The surface that the binder covered on its target, a cytochrome c domain-containing protein, was made up of a short stretch of helix and the loops around it, where prolines and tyrosines lay among polar and charged side chains. No experiment entered this work: all structures and effects on binding were computed predictions.

Target sequence: MRKHCFFTASWLTLMVVGHAMAEDRPFSSDTPQLEDGKRVYRQYCASCHGTQGEGMPNWEEQNALGELPAPPHGPEGHTWKHSDAMLYRIIAEGWRDSWNKTDRLTMPAYQEVLAPSEIRDVVNYLKTLWTQEQRRHQADESIENPFPIQTGIPPE

Starting minibinder, 80 residues: MLRLADDNLLSDEMIEEHEEEAALLRAAGDDALMQELRDFVYGSRNNPEMPVEEFMQRFAELHQRQFAVLREYRRRQRAQ

The binder's first helix lay along the target from R42 to T51, while the loop preceding it rested on the target's P57. Its third helix ran from that proline to the target's P108–V113 loop. Each trial made one replacement in the best design so far, called the reference.

In trial 1, the binder with L24→V was predicted to bind more weakly than the reference. L24, in the first helix, had rested against the target's Q43 and Y44. Valine may have been too short to reach them, although the variant could not be placed reliably enough to show this.

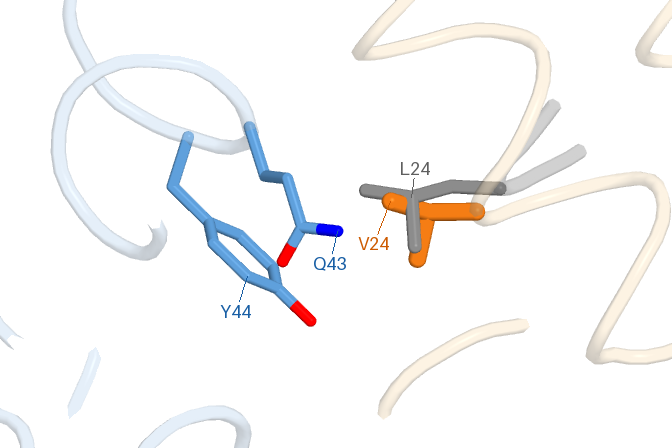
L24→V beside the target's Q43 and Y44, with the old side chain in gray, the new one in orange and target residues in blue. The close-ups each come from a single predicted structure, whose polar contacts are dashed; some don't hold up in repeat predictions, and the text doesn't count them.

With F67→T, in trial 2, predicted binding went down. From the third helix, the phenylalanine had lain against the target's P108, A109, Y110 and V113. The variant had no dependable binding position, but a small, polar threonine would be expected to cover this largely nonpolar patch poorly.

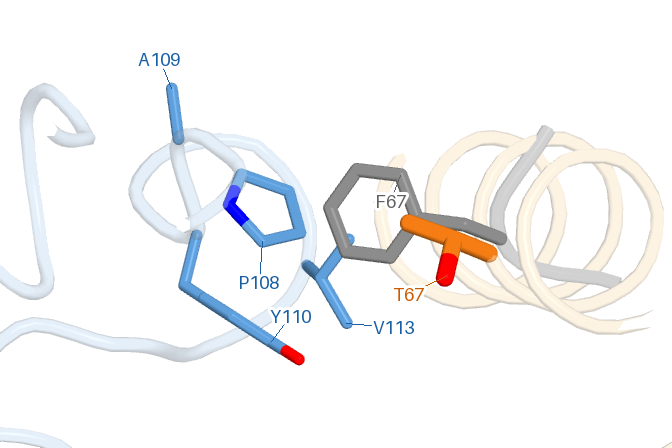
F67→T, laid onto the reference's pose, with the target's P108, A109, Y110 and V113.

The R78→V variant of trial 3, set against the reference, was a weaker binder in the prediction. R78, near the end of the third helix, had donated a hydrogen bond to the backbone of the target's E112. A valine side chain cannot do so, which may explain the result, though the variant's placement was uncertain.

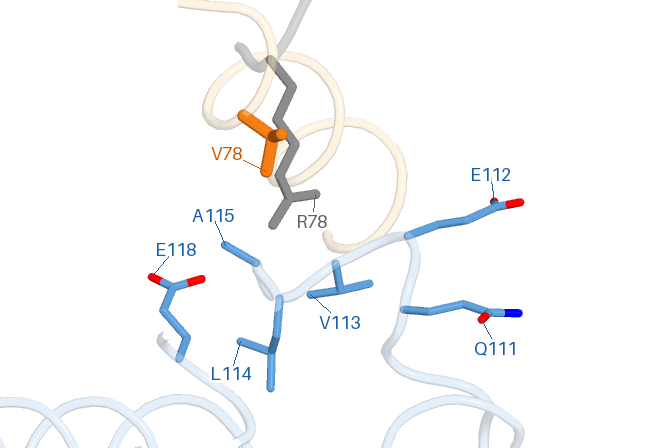
R78→V, laid onto the reference's pose, with the target's Q111 to A115 and E118.

In trial 4, the computed affinity of the F67→M variant came out far ahead, and it became the reference. Methionine kept the contacts with the target's P108 and Y110 and gave up A109 and V113, while the binder's L70 now settled against V113. A flexible, unbranched hydrophobic chain probably fitted this loop better than a rigid ring, and may have let the neighbouring turn of helix seat itself.

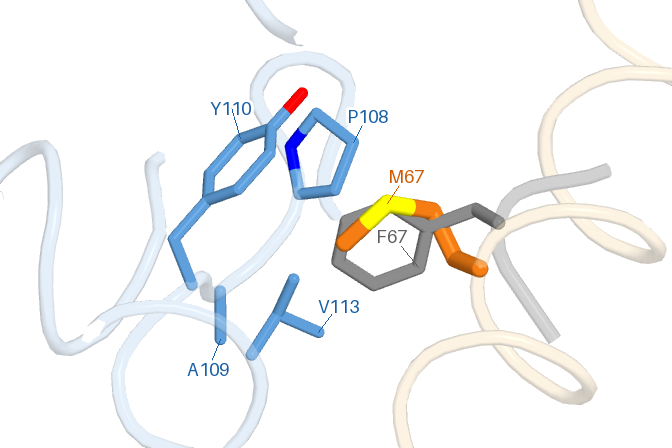
F67→M with the target's P108, A109, Y110 and V113.

Trial 5 introduced R74→N, and the modelled hold on the target was much looser. This third-helix arginine had hydrogen-bonded to the target's Y44 and V113 backbone, packed against V113 and formed a salt bridge with E118. Asparagine bonded only to the backbone of E112 and V113. Elsewhere, the binder's M14 left the target's G50, and its R78 lost the bond to E112. Backbone bonds from a short, neutral residue apparently could not substitute for a long, charged side chain.

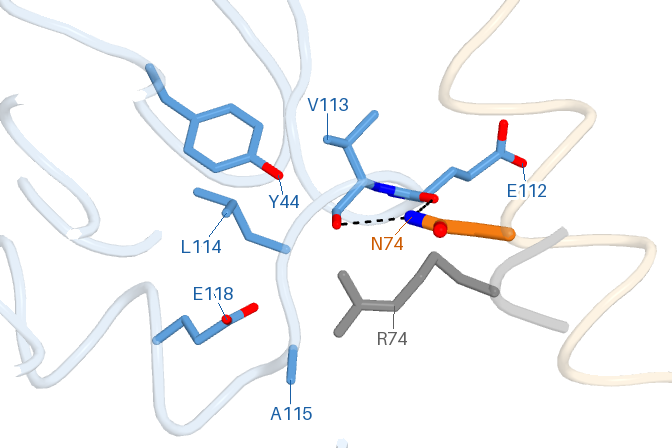
R74→N with the target's Y44, E112 to A115 and E118.

The binder with E17→K, in trial 6, was predicted to be far weaker than the reference. E17, in the first helix, had lain against the target's R42, A46 and T51 and paired its charge with R42. With lysine the binder shifted, and the new residue formed a salt bridge with the target's E93 while pressing against the like-charged R89. Repulsion from R42 plausibly disfavoured the original arrangement.

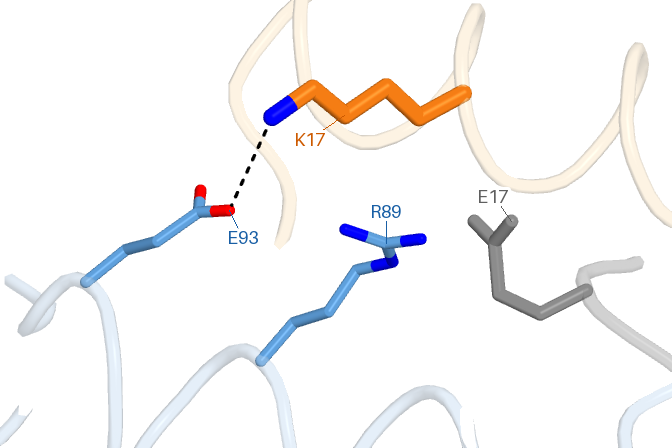
E17→K, with the earlier binder laid onto the new pose, near the target's R89 and E93.

With R74→K, in trial 7, predicted binding went up, and the replacement was carried forward alongside M67. Lysine still packed against the target's V113 but made neither the arginine's hydrogen bonds nor its salt bridge, and the binder's Q64 gained a contact with the target's R104. Taken with the asparagine result, this suggested that a long, positively charged chain lying on V113 mattered more than those particular polar bonds.

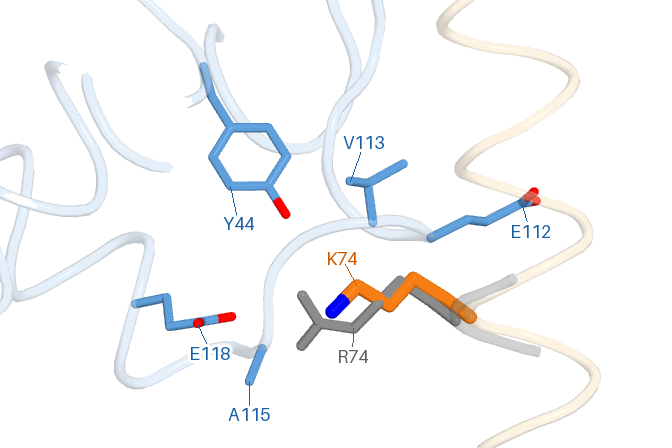
R74→K with the target's Y44, E112, V113, A115 and E118.

Set against this reference, the M14→T variant of trial 8 was computed to be a weaker binder. The first-helix methionine had spanned the target's S47, G50 and T51, whereas threonine only grazed T51. The binder's E13 and E17 made new contacts with T51, but E17 lost its packing and salt bridge with the target's R42. The shorter side chain seemed to leave a gap that these adjustments did not make up for.

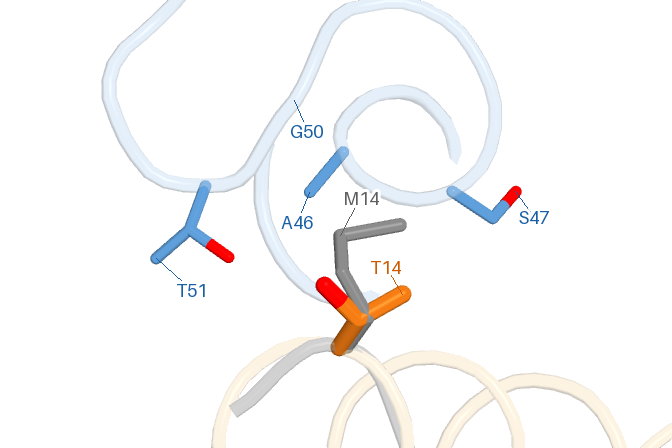
M14→T with the target's A46, S47, G50 and T51.

In trial 9, the predicted affinity of the E20→Y variant fell far behind that of the reference. E20, in the first helix, had only brushed the target's R42 and Q43. Tyrosine found no lasting partner, and the binder sat differently. Such light contacts did not explain so large a loss, although removing a negative charge near R42 or adding a bulky ring could have contributed.

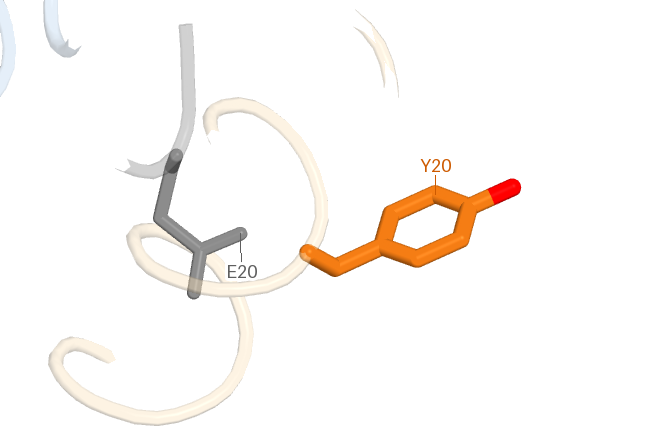
E20→Y, with the earlier binder laid onto the new pose and no target residue near enough to draw.

The replacement in trial 10 was R78→K, and the computed hold on the target loosened. The hydrogen bond to the target's E112 backbone gave way to glancing contact with Q111 and E112, and the binder's Q64 parted from the target's R104. Since valine had also done worse, the position appeared to depend on arginine's reach and hydrogen-bonding group, beyond its charge alone.

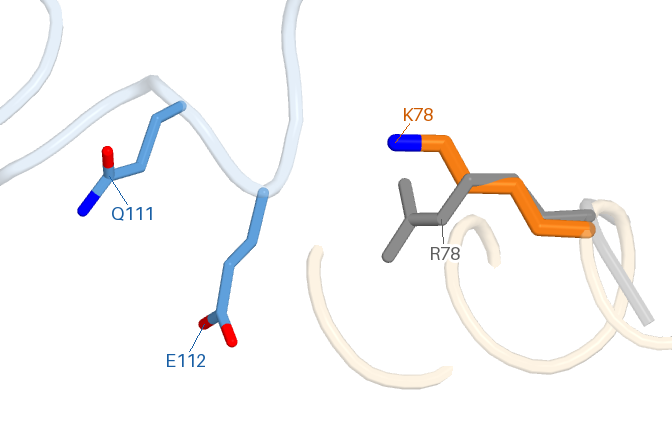
R78→K with the target's Q111 and E112.

In trial 11, the binder with L24→W was modelled as much weaker than the reference. Leucine's packing against the target's Q43 and Y44 disappeared, tryptophan made no consistent contact, and the binder took up another position. With both a smaller and a larger hydrophobic residue faring worse, leucine's size and shape seemed well matched to the site.

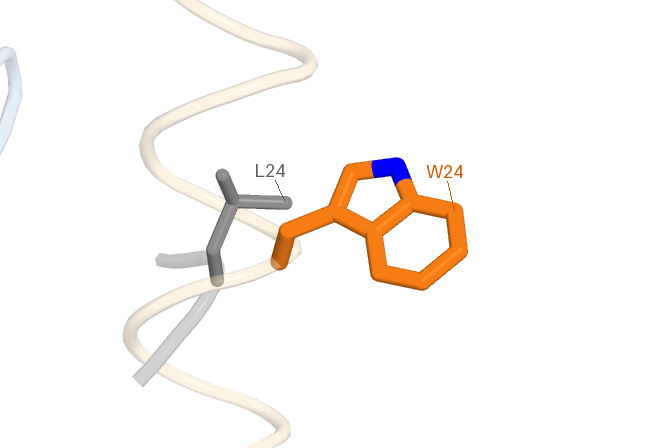
L24→W, with the earlier binder laid onto the new pose and no target residue in drawing range.

With L9→G, in trial 12, predicted binding dropped sharply. The leucine, in the loop before the first helix, had covered the target's P57, and glycine offered no side chain to take its place. Although the binder's E21 gained packing on the target's S47, its F59 lost contact there and its M14 left T51. L9 probably served as a hydrophobic anchor, and glycine may also have made the loop more mobile.

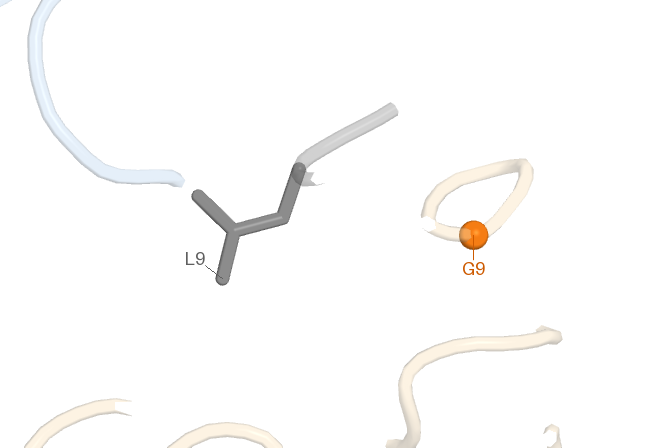
L9→G, with the earlier binder laid onto the new pose and no target residue close enough to show.

The E13→D variant of trial 13 was predicted to be equivalent to the reference, which was retained. Both acids, at this first-helix position, merely skimmed the target's T51. Shortening the side chain while keeping its charge therefore seemed to disturb little.

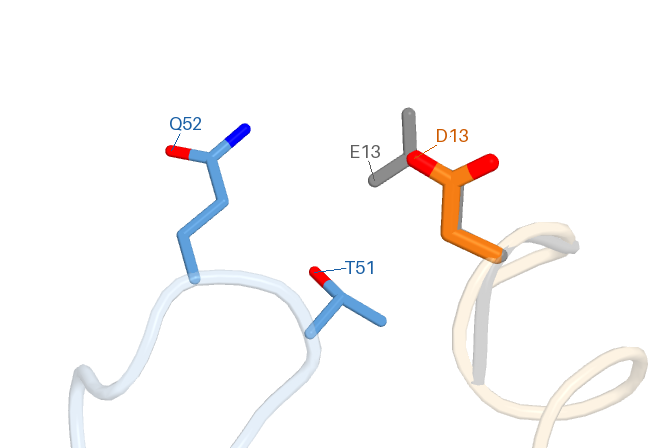
E13→D with the target's T51 and Q52.

In trial 14, the modelled affinity of the M14→F variant came out behind. Phenylalanine kept methionine's contact with the target's S47 but not those with G50 and T51, and the salt bridge from the binder's E17 to the target's R42 broke, as it had with threonine. A long, pliable chain apparently followed this surface better than either a short branch or a flat ring.

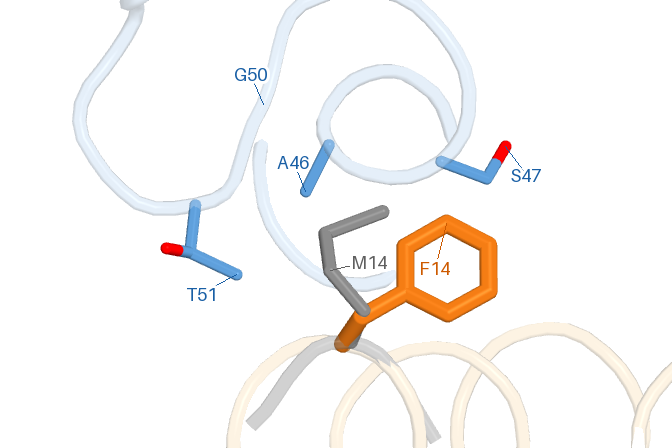
M14→F with the target's A46, S47, G50 and T51.

Trial 15 introduced H63→M, and the predicted hold was looser. The third-helix histidine had sat at the fringe of the target's P108 and Y110, while methionine maintained no contact. So small a difference in contacts left the reason unclear.

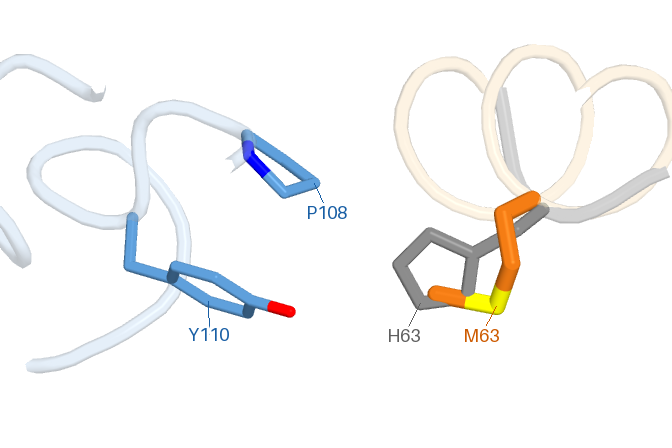
H63→M with the target's P108 and Y110.

The binder with V52→N, in trial 16, was computed to be far weaker than the reference. V52, early in the third helix, had pressed on the target's P57, which asparagine failed to engage. The binder's M14 and Q64 also lost their contacts with the target's T51 and R104, respectively. A polar amide was probably a poor partner for the nonpolar proline ring.

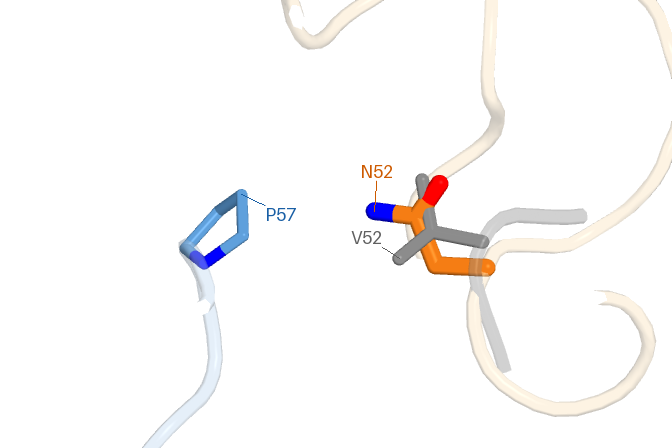
V52→N with the target's P57.

With M67→W, in trial 17, predicted binding fell steeply. Methionine had fitted against the target's P108 and Y110, whereas the tryptophan variant yielded no trustworthy complex. Excess bulk was a likely cause, consistent with methionine having outperformed phenylalanine, while the threonine result suggested that a side chain here could also be too small or polar.

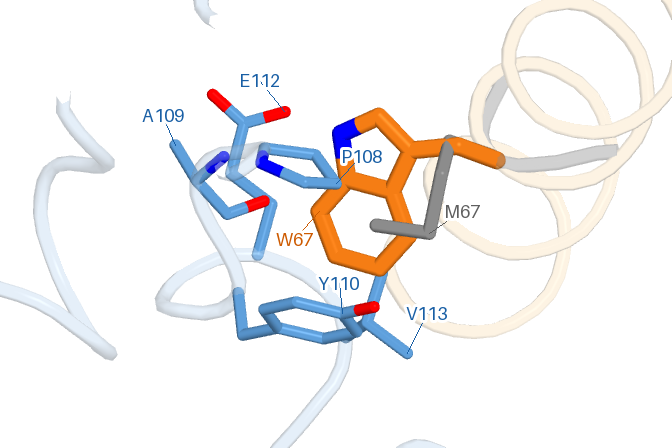
M67→W, laid onto the reference's pose, with the target's P108, A109, Y110, E112 and V113.

In trial 18, the predicted affinity of the E17→V variant came out ahead, and it became the reference. Valine gave up the salt bridge to the target's R42 and the contact with T51, but packed against R42, A46 and now S47. The binder's E13 took over the salt bridge and both packed against and hydrogen-bonded to T51, from which the binder's M14 withdrew. Position 17 thus seemed not to need an acid: a compact nonpolar residue could fit the target's helix, without lysine's opposing effect on R42, while a neighbour supplied the negative charge.

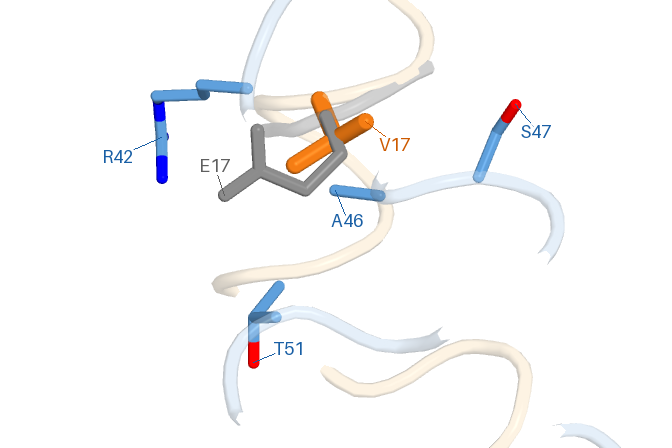
E17→V with the target's R42, A46, S47 and T51.

The replacement in trial 19 was D7→V, and the modelled hold was neither appreciably tighter nor looser, so the reference stood. Aspartate and valine both rested on the target's P57 from the binder's loop, suggesting that this contact was fairly indifferent to polarity.

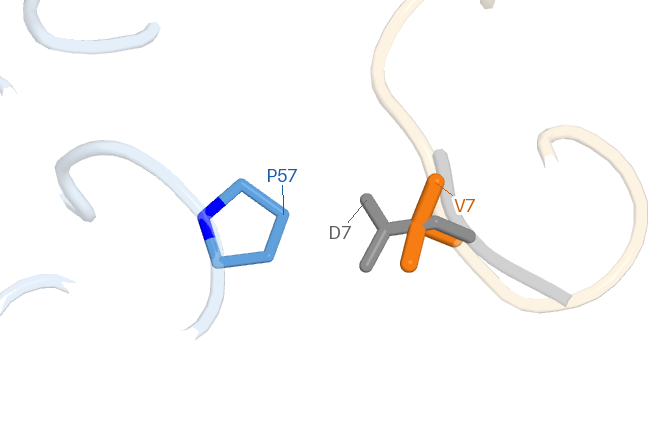
D7→V with the target's P57.

The best design overall was that of trial 18, carrying E17→V + F67→M + R74→K. It was predicted to bind far better than the starting design, through a confidently modelled interface.

Final sequence: MLRLADDNLLSDEMIEVHEEEAALLRAAGDDALMQELRDFVYGSRNNPEMPVEEFMQRFAELHQRQMAVLREYKRRQRAQ

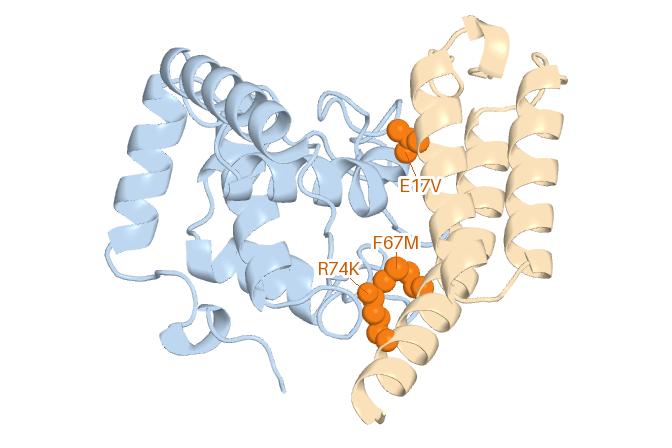
The whole final complex, with the target in pale blue, the binder in pale orange and the side chains that differ from the start as orange spheres.

Overall, the predictions favoured a binder that met this target with hydrophobic side chains of moderate size. These were L9 and V52 on the target's P57; M14, V17 and L24 along the target's R42–G50 stretch; and a flexible M67 on the target's P108 and Y110. Around them, the favoured design placed the acids E13, E16 and E20 beside the target's R42, laid K74 on the target's V113, reached the target's E112 backbone with R78, and kept H63. Binder positions 7 and 13 tolerated the replacement tried at each, though 13 was tested before it paired with R42. The predictions argued against aromatic rings at binder positions 14, 20, 24 and 67, shorter side chains at 9, 14, 24, 67 and 78, asparagine at 52 or 74, and a positive charge at 17 facing the target's R42.